Client: These are the sequences. The target is HPt domain-containing protein, from Campylobacterota: MLREILRDNLDELLLAIQKIARAFEIVQGQYVDAEDINQIKRMIHSLKGSLQAIGMHDEAAAAIELEEEIFRFLNNTGDKGIYIGKEEVNGWFTRLNAIEFSLKGYMF
The starting design is a 66-residue minibinder: SSDQEQLDIIFGLVRYMLKRGEFDEAEDLLKKAIKKAEEEGEEKIKEKLQKQLGIFYRQKERMLNN

Structure prediction before any mutation:
């Protein structure tokens, strides 16, 4: 019933998710620096904060899990870079897509 | 999503906008939601939104006076 209102006001969150997805696509199959991964982590951290502030706690919990998974991956990254495998990014996408689908459920 | 879940998110968005100083945006959101509830005959939801609009005006006044 209120979906049109929510759609108009949650689109910034959807755009933030899509920006993170683009970042996943860019790093997939690449050797990247720890800073590249830190940038992605910071984007997810910001998404988490927005979800918490709005009160979307299930979605925020999923963002926390994604942030933690990437943090553990970052702990294995050296100065010379690390290869970002397809299986790793697929796991990241799985978590991000779950947040996106839940958000879209409110909007559409 | 249930109507209550949608309402809870609207209230969360209002709180979020207030923290960011986006007073006009929060007011617009609530007024549009009230109008939508009225158009659909959802009197209970309309009353909850009107109550929240009153709370919003009190919060805005307090923040602007500090």
Where does the binder sit, and what holds it there?

Consultant: It sits mainly on the target's first helix, around Leu2, Ile5, Leu6, Asn9 and Leu10, with Met1 at one end. Beside that helix lie Ala53, Ile54, Met56 and Tyr106. The binder's helix 1 supplies most of the contact: Gln6, Leu7, Ile9, Ile10, Leu13 and Tyr16. Its helix 2 adds Leu29, Lys36 and Glu40, with Lys36 in a salt bridge to target Glu4. The structures and binding effects discussed here are all computed predictions; none has been measured in a laboratory.

Client: The first trial is p.Leu7Gly/p.Glu42Gln. Leu7 is on helix 1 and Glu42 in a loop. What happens?

Consultant: The pair is expected to be a much weaker binder, so the working design stays as it is. Before the swaps, Leu7 rests against target Leu2, while Glu42 only grazes Met1. Afterwards the model finds no reliable placement for the binder. Glycine has no side chain to cover Leu2 and tends to loosen helices, which may be part of the reason, though the pair can't be separated.

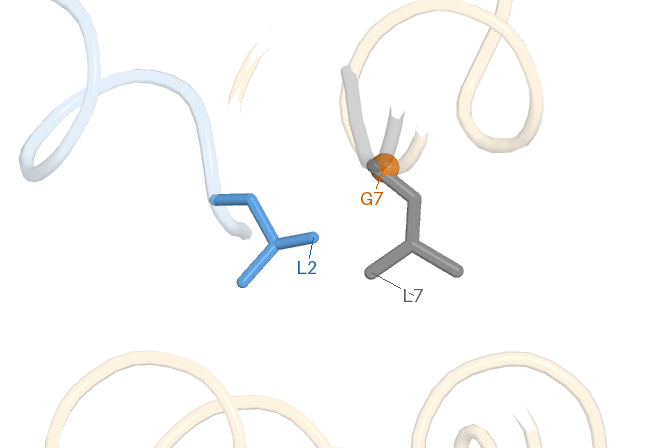
p.Leu7Gly beside target Leu2, with the old side chain in gray, the new residue in orange and the target in blue. Each close-up shows one of several predicted models, with close polar atoms joined by dashes; the text follows the consensus of the predictions, so the two can differ.

Client: Next is p.Ile10Val/p.Leu13Tyr, both on helix 1. Does the target accept them?

Consultant: This version is predicted to impair binding, and the working design is kept. Ile10 touches target Leu2 and Leu6; Val10 keeps only Leu6, perhaps because it is smaller. Tyr13 still covers Asn9, Leu10 and Ile54, as Leu13 does, and adds a hydrogen bond to the backbone of Asn9. That extra bond evidently doesn't rescue the pair.

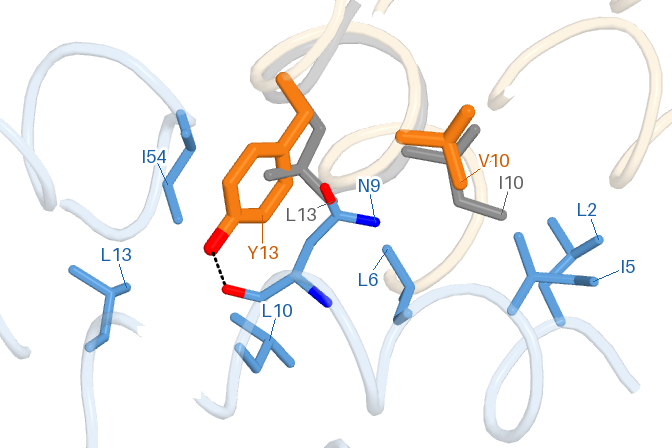
p.Leu13Tyr and p.Ile10Val near target Leu2, Leu6, Asn9, Leu10 and Ile54.

Client: What about p.Asp3Tyr/p.Ile9Leu? Asp3 opens helix 1 and has no steady contact.

Consultant: The modelled interface deteriorates, and the working design doesn't change. Tyr3 reaches target Leu2. Leu9 holds on to Leu6, Met56 and Tyr106 but exchanges Leu10 for Ile54. On paper little is lost, so these contacts don't explain the result, and neither swap can be blamed on its own.

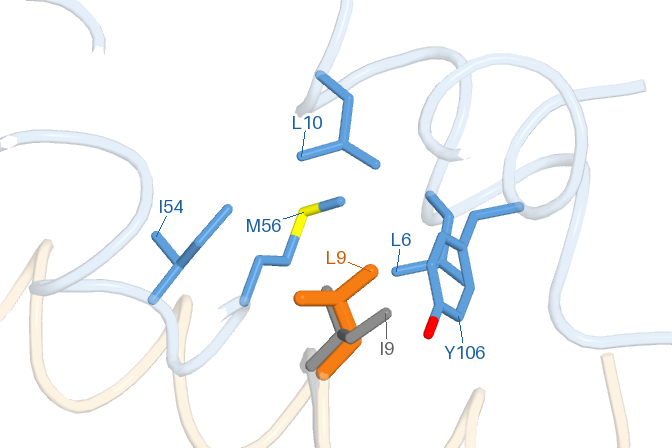
p.Ile9Leu among target Leu6, Leu10, Ile54, Met56 and Tyr106.

Client: Then p.Ile10Asn/p.Tyr16Trp: a polar residue at 10, a larger aromatic one at 16.

Consultant: It is expected to be a weaker binder, so the working design remains. The binder also moves to a different place on the target. Tyr16 normally lies against Ala53 and Ile54; in the new pose Trp16 meets Ile26, Val27, Val32, Asp36 and Ile40, and Asn10 hydrogen-bonds with target Lys19. A polar Asn10 probably suits the original greasy patch by Leu2 and Leu6 poorly. Because the whole pose shifts, the trial says little about Trp16 at the original site.

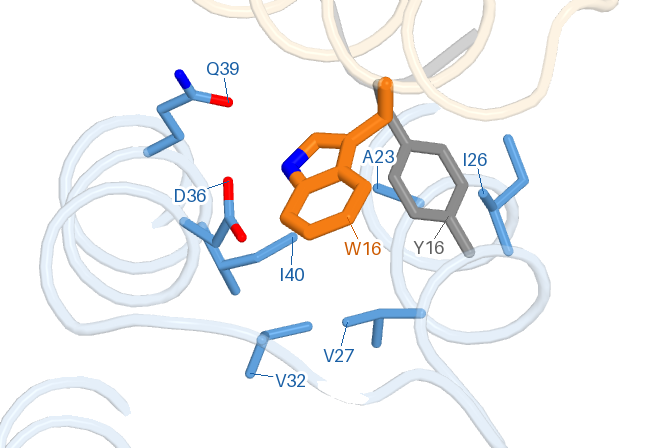
p.Tyr16Trp near target Ile26, Val27, Val32, Asp36 and Ile40, with the old binder laid onto the new pose.

Client: p.Ile9Ala/p.Ile10Ala trims two neighbours on helix 1. How much does that matter?

Consultant: A great deal: the double swap is predicted to impair binding severely, and the working design stands. Ile9 covers target Leu6, Leu10, Met56 and Tyr106, while Ile10 covers Leu2 and Leu6. With alanine at both positions, the model can't place the binder dependably. The likely reason is lost hydrophobic bulk at the centre of the contact, though the trial doesn't show which position matters more.

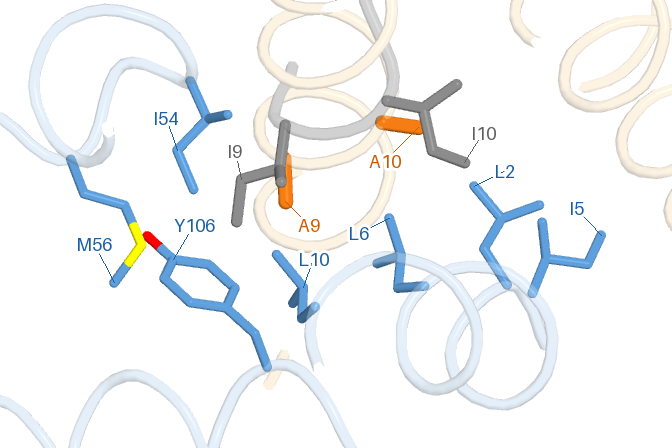
p.Ile9Ala and p.Ile10Ala by target Leu2, Leu6, Leu10, Met56 and Tyr106.

Client: Now p.Gly12Glu/p.Ala33Met. Both original residues are small and lie close to the target.

Consultant: Affinity is expected to fall sharply, and the working design is retained. Gly12 lies lightly against target Ala53 and Ile54, and Ala33 against Leu2 and Ile5. Once both are enlarged, no trustworthy pose emerges. Crowding is a plausible cause, since both small residues sit right at the surface, and Glu12 would also bring charge next to nonpolar neighbours.

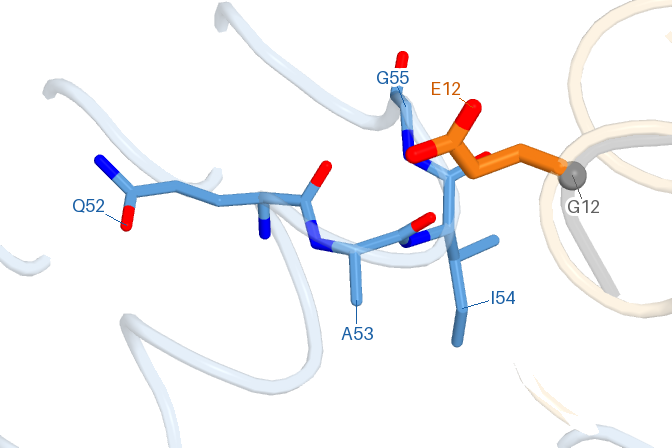
p.Gly12Glu near target Ala53 and Ile54, with the variant laid onto the earlier design's pose.

Client: p.Ile10Met/p.Ile45His keeps position 10 hydrophobic and changes helix 3. Is that gentler?

Consultant: It is still expected to be a weaker binder, and the working design carries on unchanged. Met10 keeps Leu2 and Leu6 and adds target Ile5, where binder Leu29 loses its own contact. His45 turns from a faint touch on Leu2 to Met1. The contact list looks no poorer, so it doesn't account for the drop.

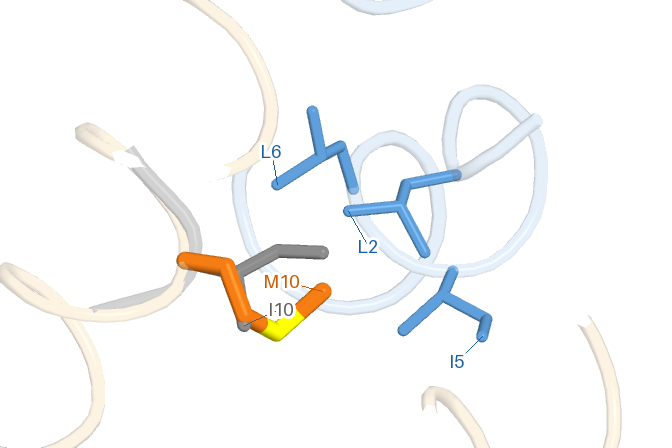
p.Ile10Met beside target Leu2, Ile5 and Leu6.

Client: p.Gln6Glu/p.Lys36Val adds a negative charge on helix 1 and removes a positive one from helix 2. Which way does it go?

Consultant: Neither: predicted binding is essentially level, and the working design is not replaced. Glu6 repeats what Gln6 does, touching Leu2 and Leu6 and hydrogen-bonding to the backbone of Leu2. Val36 gives up the salt bridge with target Glu4 but gains contact with Met1, Leu2 and Ile5. Hydrophobic contact may offset the lost charge pair.

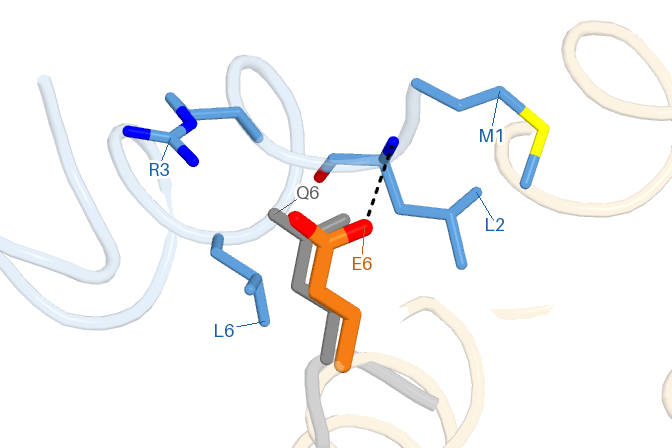
p.Gln6Glu near target Leu2, Arg3 and Leu6.

Client: What does p.Ile9Ala/p.Leu13Phe do?

Consultant: The pair is predicted to impair binding, leaving the working design in place. Ile9 has its four hydrophobic partners, and Leu13 rests on Asn9, Leu10 and Ile54. After the swaps the placement is too uncertain to read new contacts. Ala9 is probably too small to fill the space Ile9 occupies; whether Phe13 helps or hurts stays hidden.

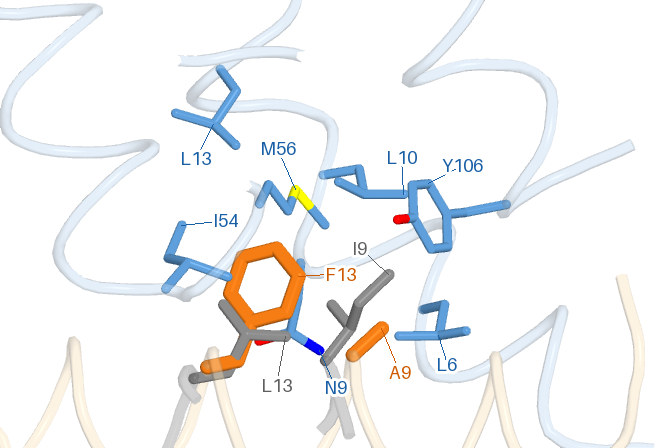
p.Leu13Phe and p.Ile9Ala near target Leu6, Asn9, Leu10, Ile54, Met56 and Tyr106.

Client: p.Ile9Asn/p.Leu29Asn puts asparagine on both helices. Can it work there?

Consultant: Not according to the model, which expects a far weaker binder; the working design holds. Leu29 sits against target Ile5 and Asn9, and Ile9 against the Leu6, Leu10, Met56 and Tyr106 cluster. With both swapped, the binder has no dependable position. Polar asparagine is probably a poor partner for that mostly nonpolar surface.

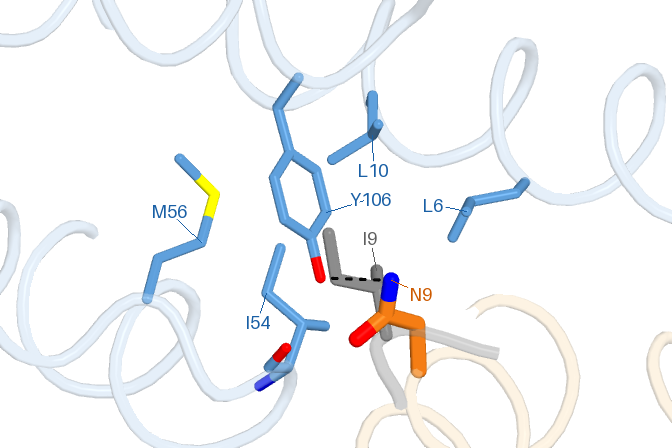
p.Ile9Asn facing target Leu6, Leu10, Met56 and Tyr106.

Client: p.Asp3Tyr returns, this time as p.Asp3Tyr/p.Arg15Leu. Arg15 is on helix 1.

Consultant: This combination is expected to reduce affinity, and the working design persists. Asp3 has no lasting partner, and Arg15 only skims target Ala53 and Ile54. The model gives no firm pose for the variant, so there are no new contacts to explain the loss. Tyr3 has now appeared in two weaker pairs, but never alone.

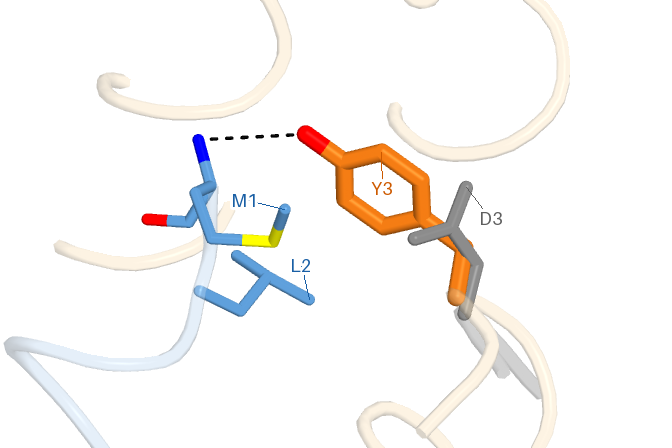
p.Asp3Tyr near target Met1 and Leu2.

Client: And p.Leu13His/p.Leu29Ser, with both leucines replaced by polar residues?

Consultant: The modelled interface deteriorates badly, so the working design is kept. Leu13 covers Asn9, Leu10 and Ile54, and Leu29 covers Ile5 and Asn9. Their replacements leave the binder without a believable placement, probably because two greasy contacts are lost together.

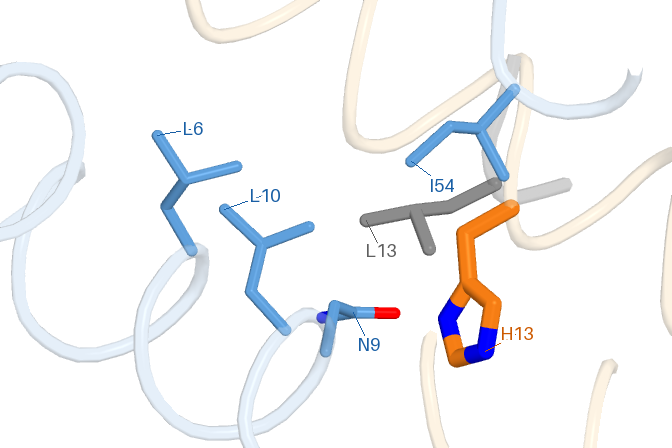
p.Leu13His near target Leu6, Asn9, Leu10 and Ile54.

Client: On helix 2, p.Ala33Arg/p.Lys36Leu moves the positive charge from one position to another.

Consultant: It is predicted to be a much weaker binder, and the working design is untouched. Ala33 lies close to target Leu2 and Ile5, while Lys36 pairs with Glu4. Neither new residue can be assigned a secure contact. Long, charged Arg33 may fit badly beside Leu2 and Ile5. Leu36 removes the salt bridge, but its share of the loss can't be isolated.

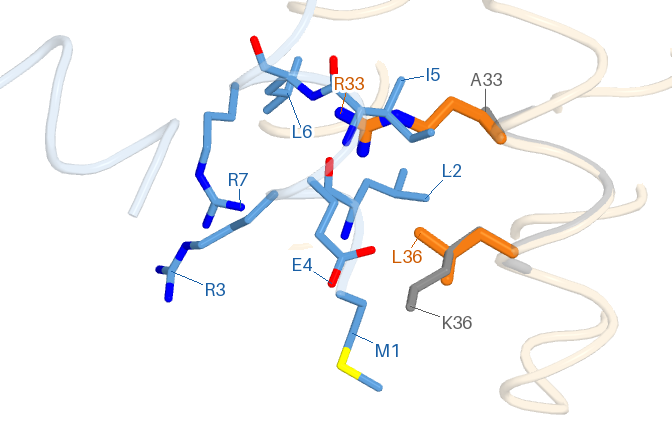
p.Lys36Leu and p.Ala33Arg near target Leu2, Glu4 and Ile5, with the variant laid onto the earlier design's pose.

Client: p.Ile9Leu/p.Tyr16Trp joins two swaps already seen in other pairs. What does the model say?

Consultant: Together they are predicted to improve binding, so this becomes the working design. Leu9 keeps Leu6, Met56 and Tyr106 but drops Leu10. Trp16 stays at the original site, holding Ala53 and Ile54 and adding target Glu12, Leu13 and Ser50. Elsewhere, Ile10 gains Ile5, Met17 gains Asn9, and the Arg15 side chain hydrogen-bonds to the backbone of Ala53. The larger aromatic surface of Trp16 is a likely contributor, though the two swaps aren't tested apart.

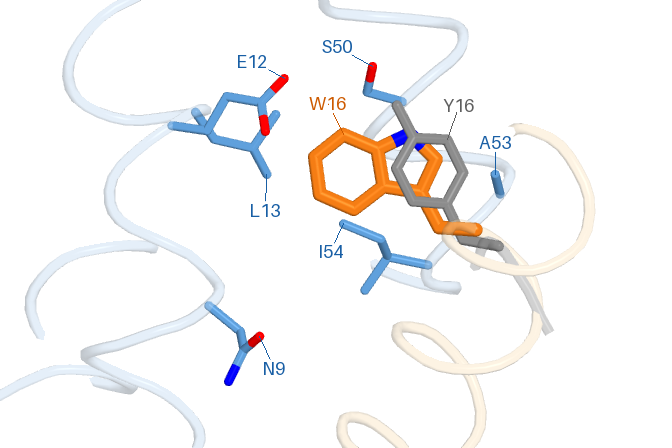
p.Tyr16Trp beside target Glu12, Leu13, Ser50, Ala53 and Ile54.

Client: Starting from the version with Leu9 and Trp16, what does p.Lys19Ala/p.Glu40Val do?

Consultant: It leaves predicted affinity about where it was, so the working design keeps Lys19 and Glu40. Lys19 makes only slight contact with Ala53, and Ala19 makes none that lasts. Val40 rests on target Met1 just as Glu40 does. With so little changed at the surface, a flat result is unsurprising.

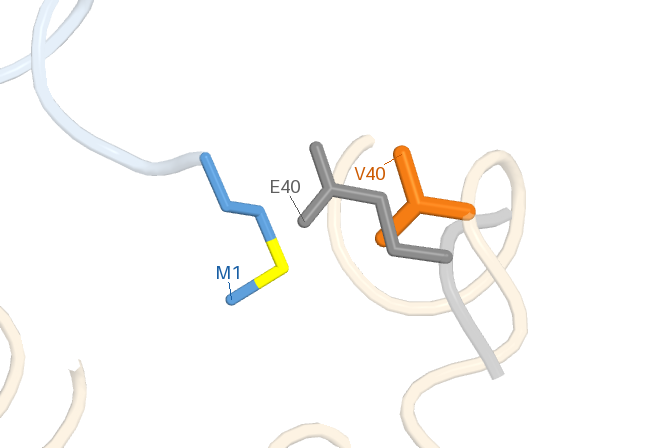
p.Glu40Val next to target Met1.

Client: p.Gln6Glu comes back in p.Gln6Glu/p.Met17Tyr, both on helix 1. Does the new background matter?

Consultant: The pair is expected to enhance affinity, and it is carried forward as the working design. Glu6 keeps its contacts with Leu2 and Leu6 and its hydrogen bond to the Leu2 backbone, and now forms a salt bridge with target Arg3. Tyr17 still touches Asn9, as Met17 does, and hydrogen-bonds with it. The added polar pairings plausibly help, but the gain belongs to the pair. Some contacts shift too: Trp16 loses Leu13, Leu29 loses Ile5, and Lys36 gains Ile5.

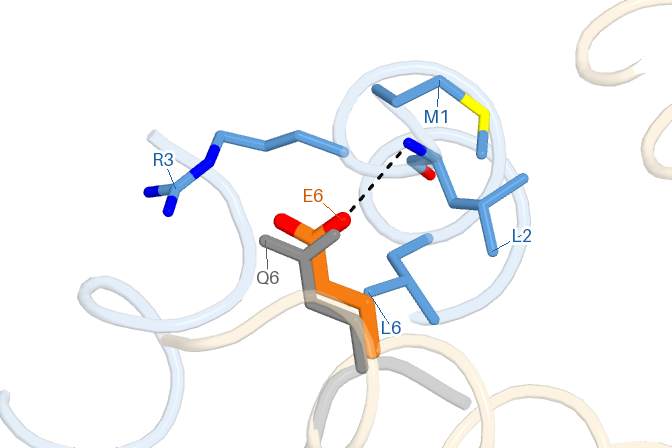
p.Gln6Glu with target Leu2, Arg3 and Leu6.

Client: So which design finishes best?

Consultant: The one carrying Glu6, Leu9, Trp16 and Tyr17, which is predicted to be a far stronger binder than the start, with a confidently modelled interface. The final sequence: SSDQEELDLIFGLVRWYLKRGEFDEAEDLLKKAIKKAEEEGEEKIKEKLQKQLGIFYRQKERMLNN

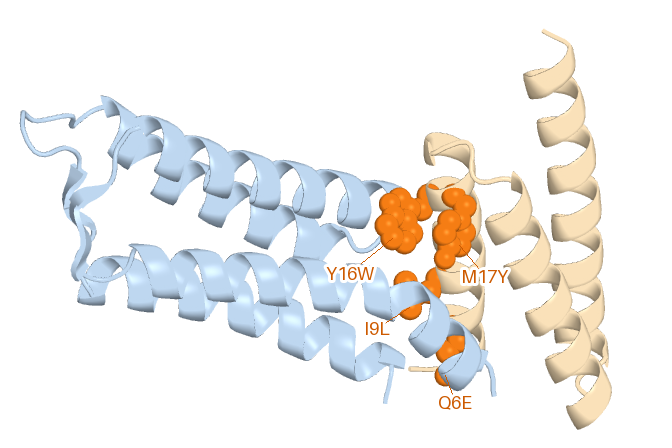
The whole final complex, with the target in pale blue, the binder in pale orange and the side chains that differ from the start as orange spheres.

Client: What does this target want from a binder?

Consultant: The predictions favor a hydrophobic stripe along helix 1. Position 9 wants a sizeable aliphatic residue: Leu9 is in the best design, although it also appears in a weaker pair, and the pairs with Ala9 or Asn9 all lose. Ile10 and Leu13 are best left alone. Valine, methionine, asparagine and alanine at 10, and tyrosine, phenylalanine and histidine at 13, appear only in weaker pairs, though never by themselves.

Position 16 favors a broad aromatic. Trp16 covers target Glu12, Ala53 and Ile54 and hydrogen-bonds with Ser50 in the final model, but its one pairing with Asn10 lands elsewhere on the target.

Around the stripe, polar groups pay when they have partners: Glu6 with Arg3, Tyr17 with Asn9, Arg15 with the backbone of Ala53 and Ile54, and Arg20 with Glu12. Glu6 shows no gain when paired with Val36, so its benefit may depend on context.

On helix 2, keeping Leu29 looks prudent, since both polar replacements sit in much weaker pairs. Position 36 is less clear: Val36 appears in a level pair, Leu36 in a much weaker one. Position 40 seems tolerant, as glutamate and valine both rest on Met1.

The things to avoid are polar residues facing the Leu2, Leu6 and Leu10 surface, bulk at the tight positions Gly12 and Ala33, and glycine at position 7. Each of those warnings comes from paired swaps, so each is a strong hint rather than a settled rule.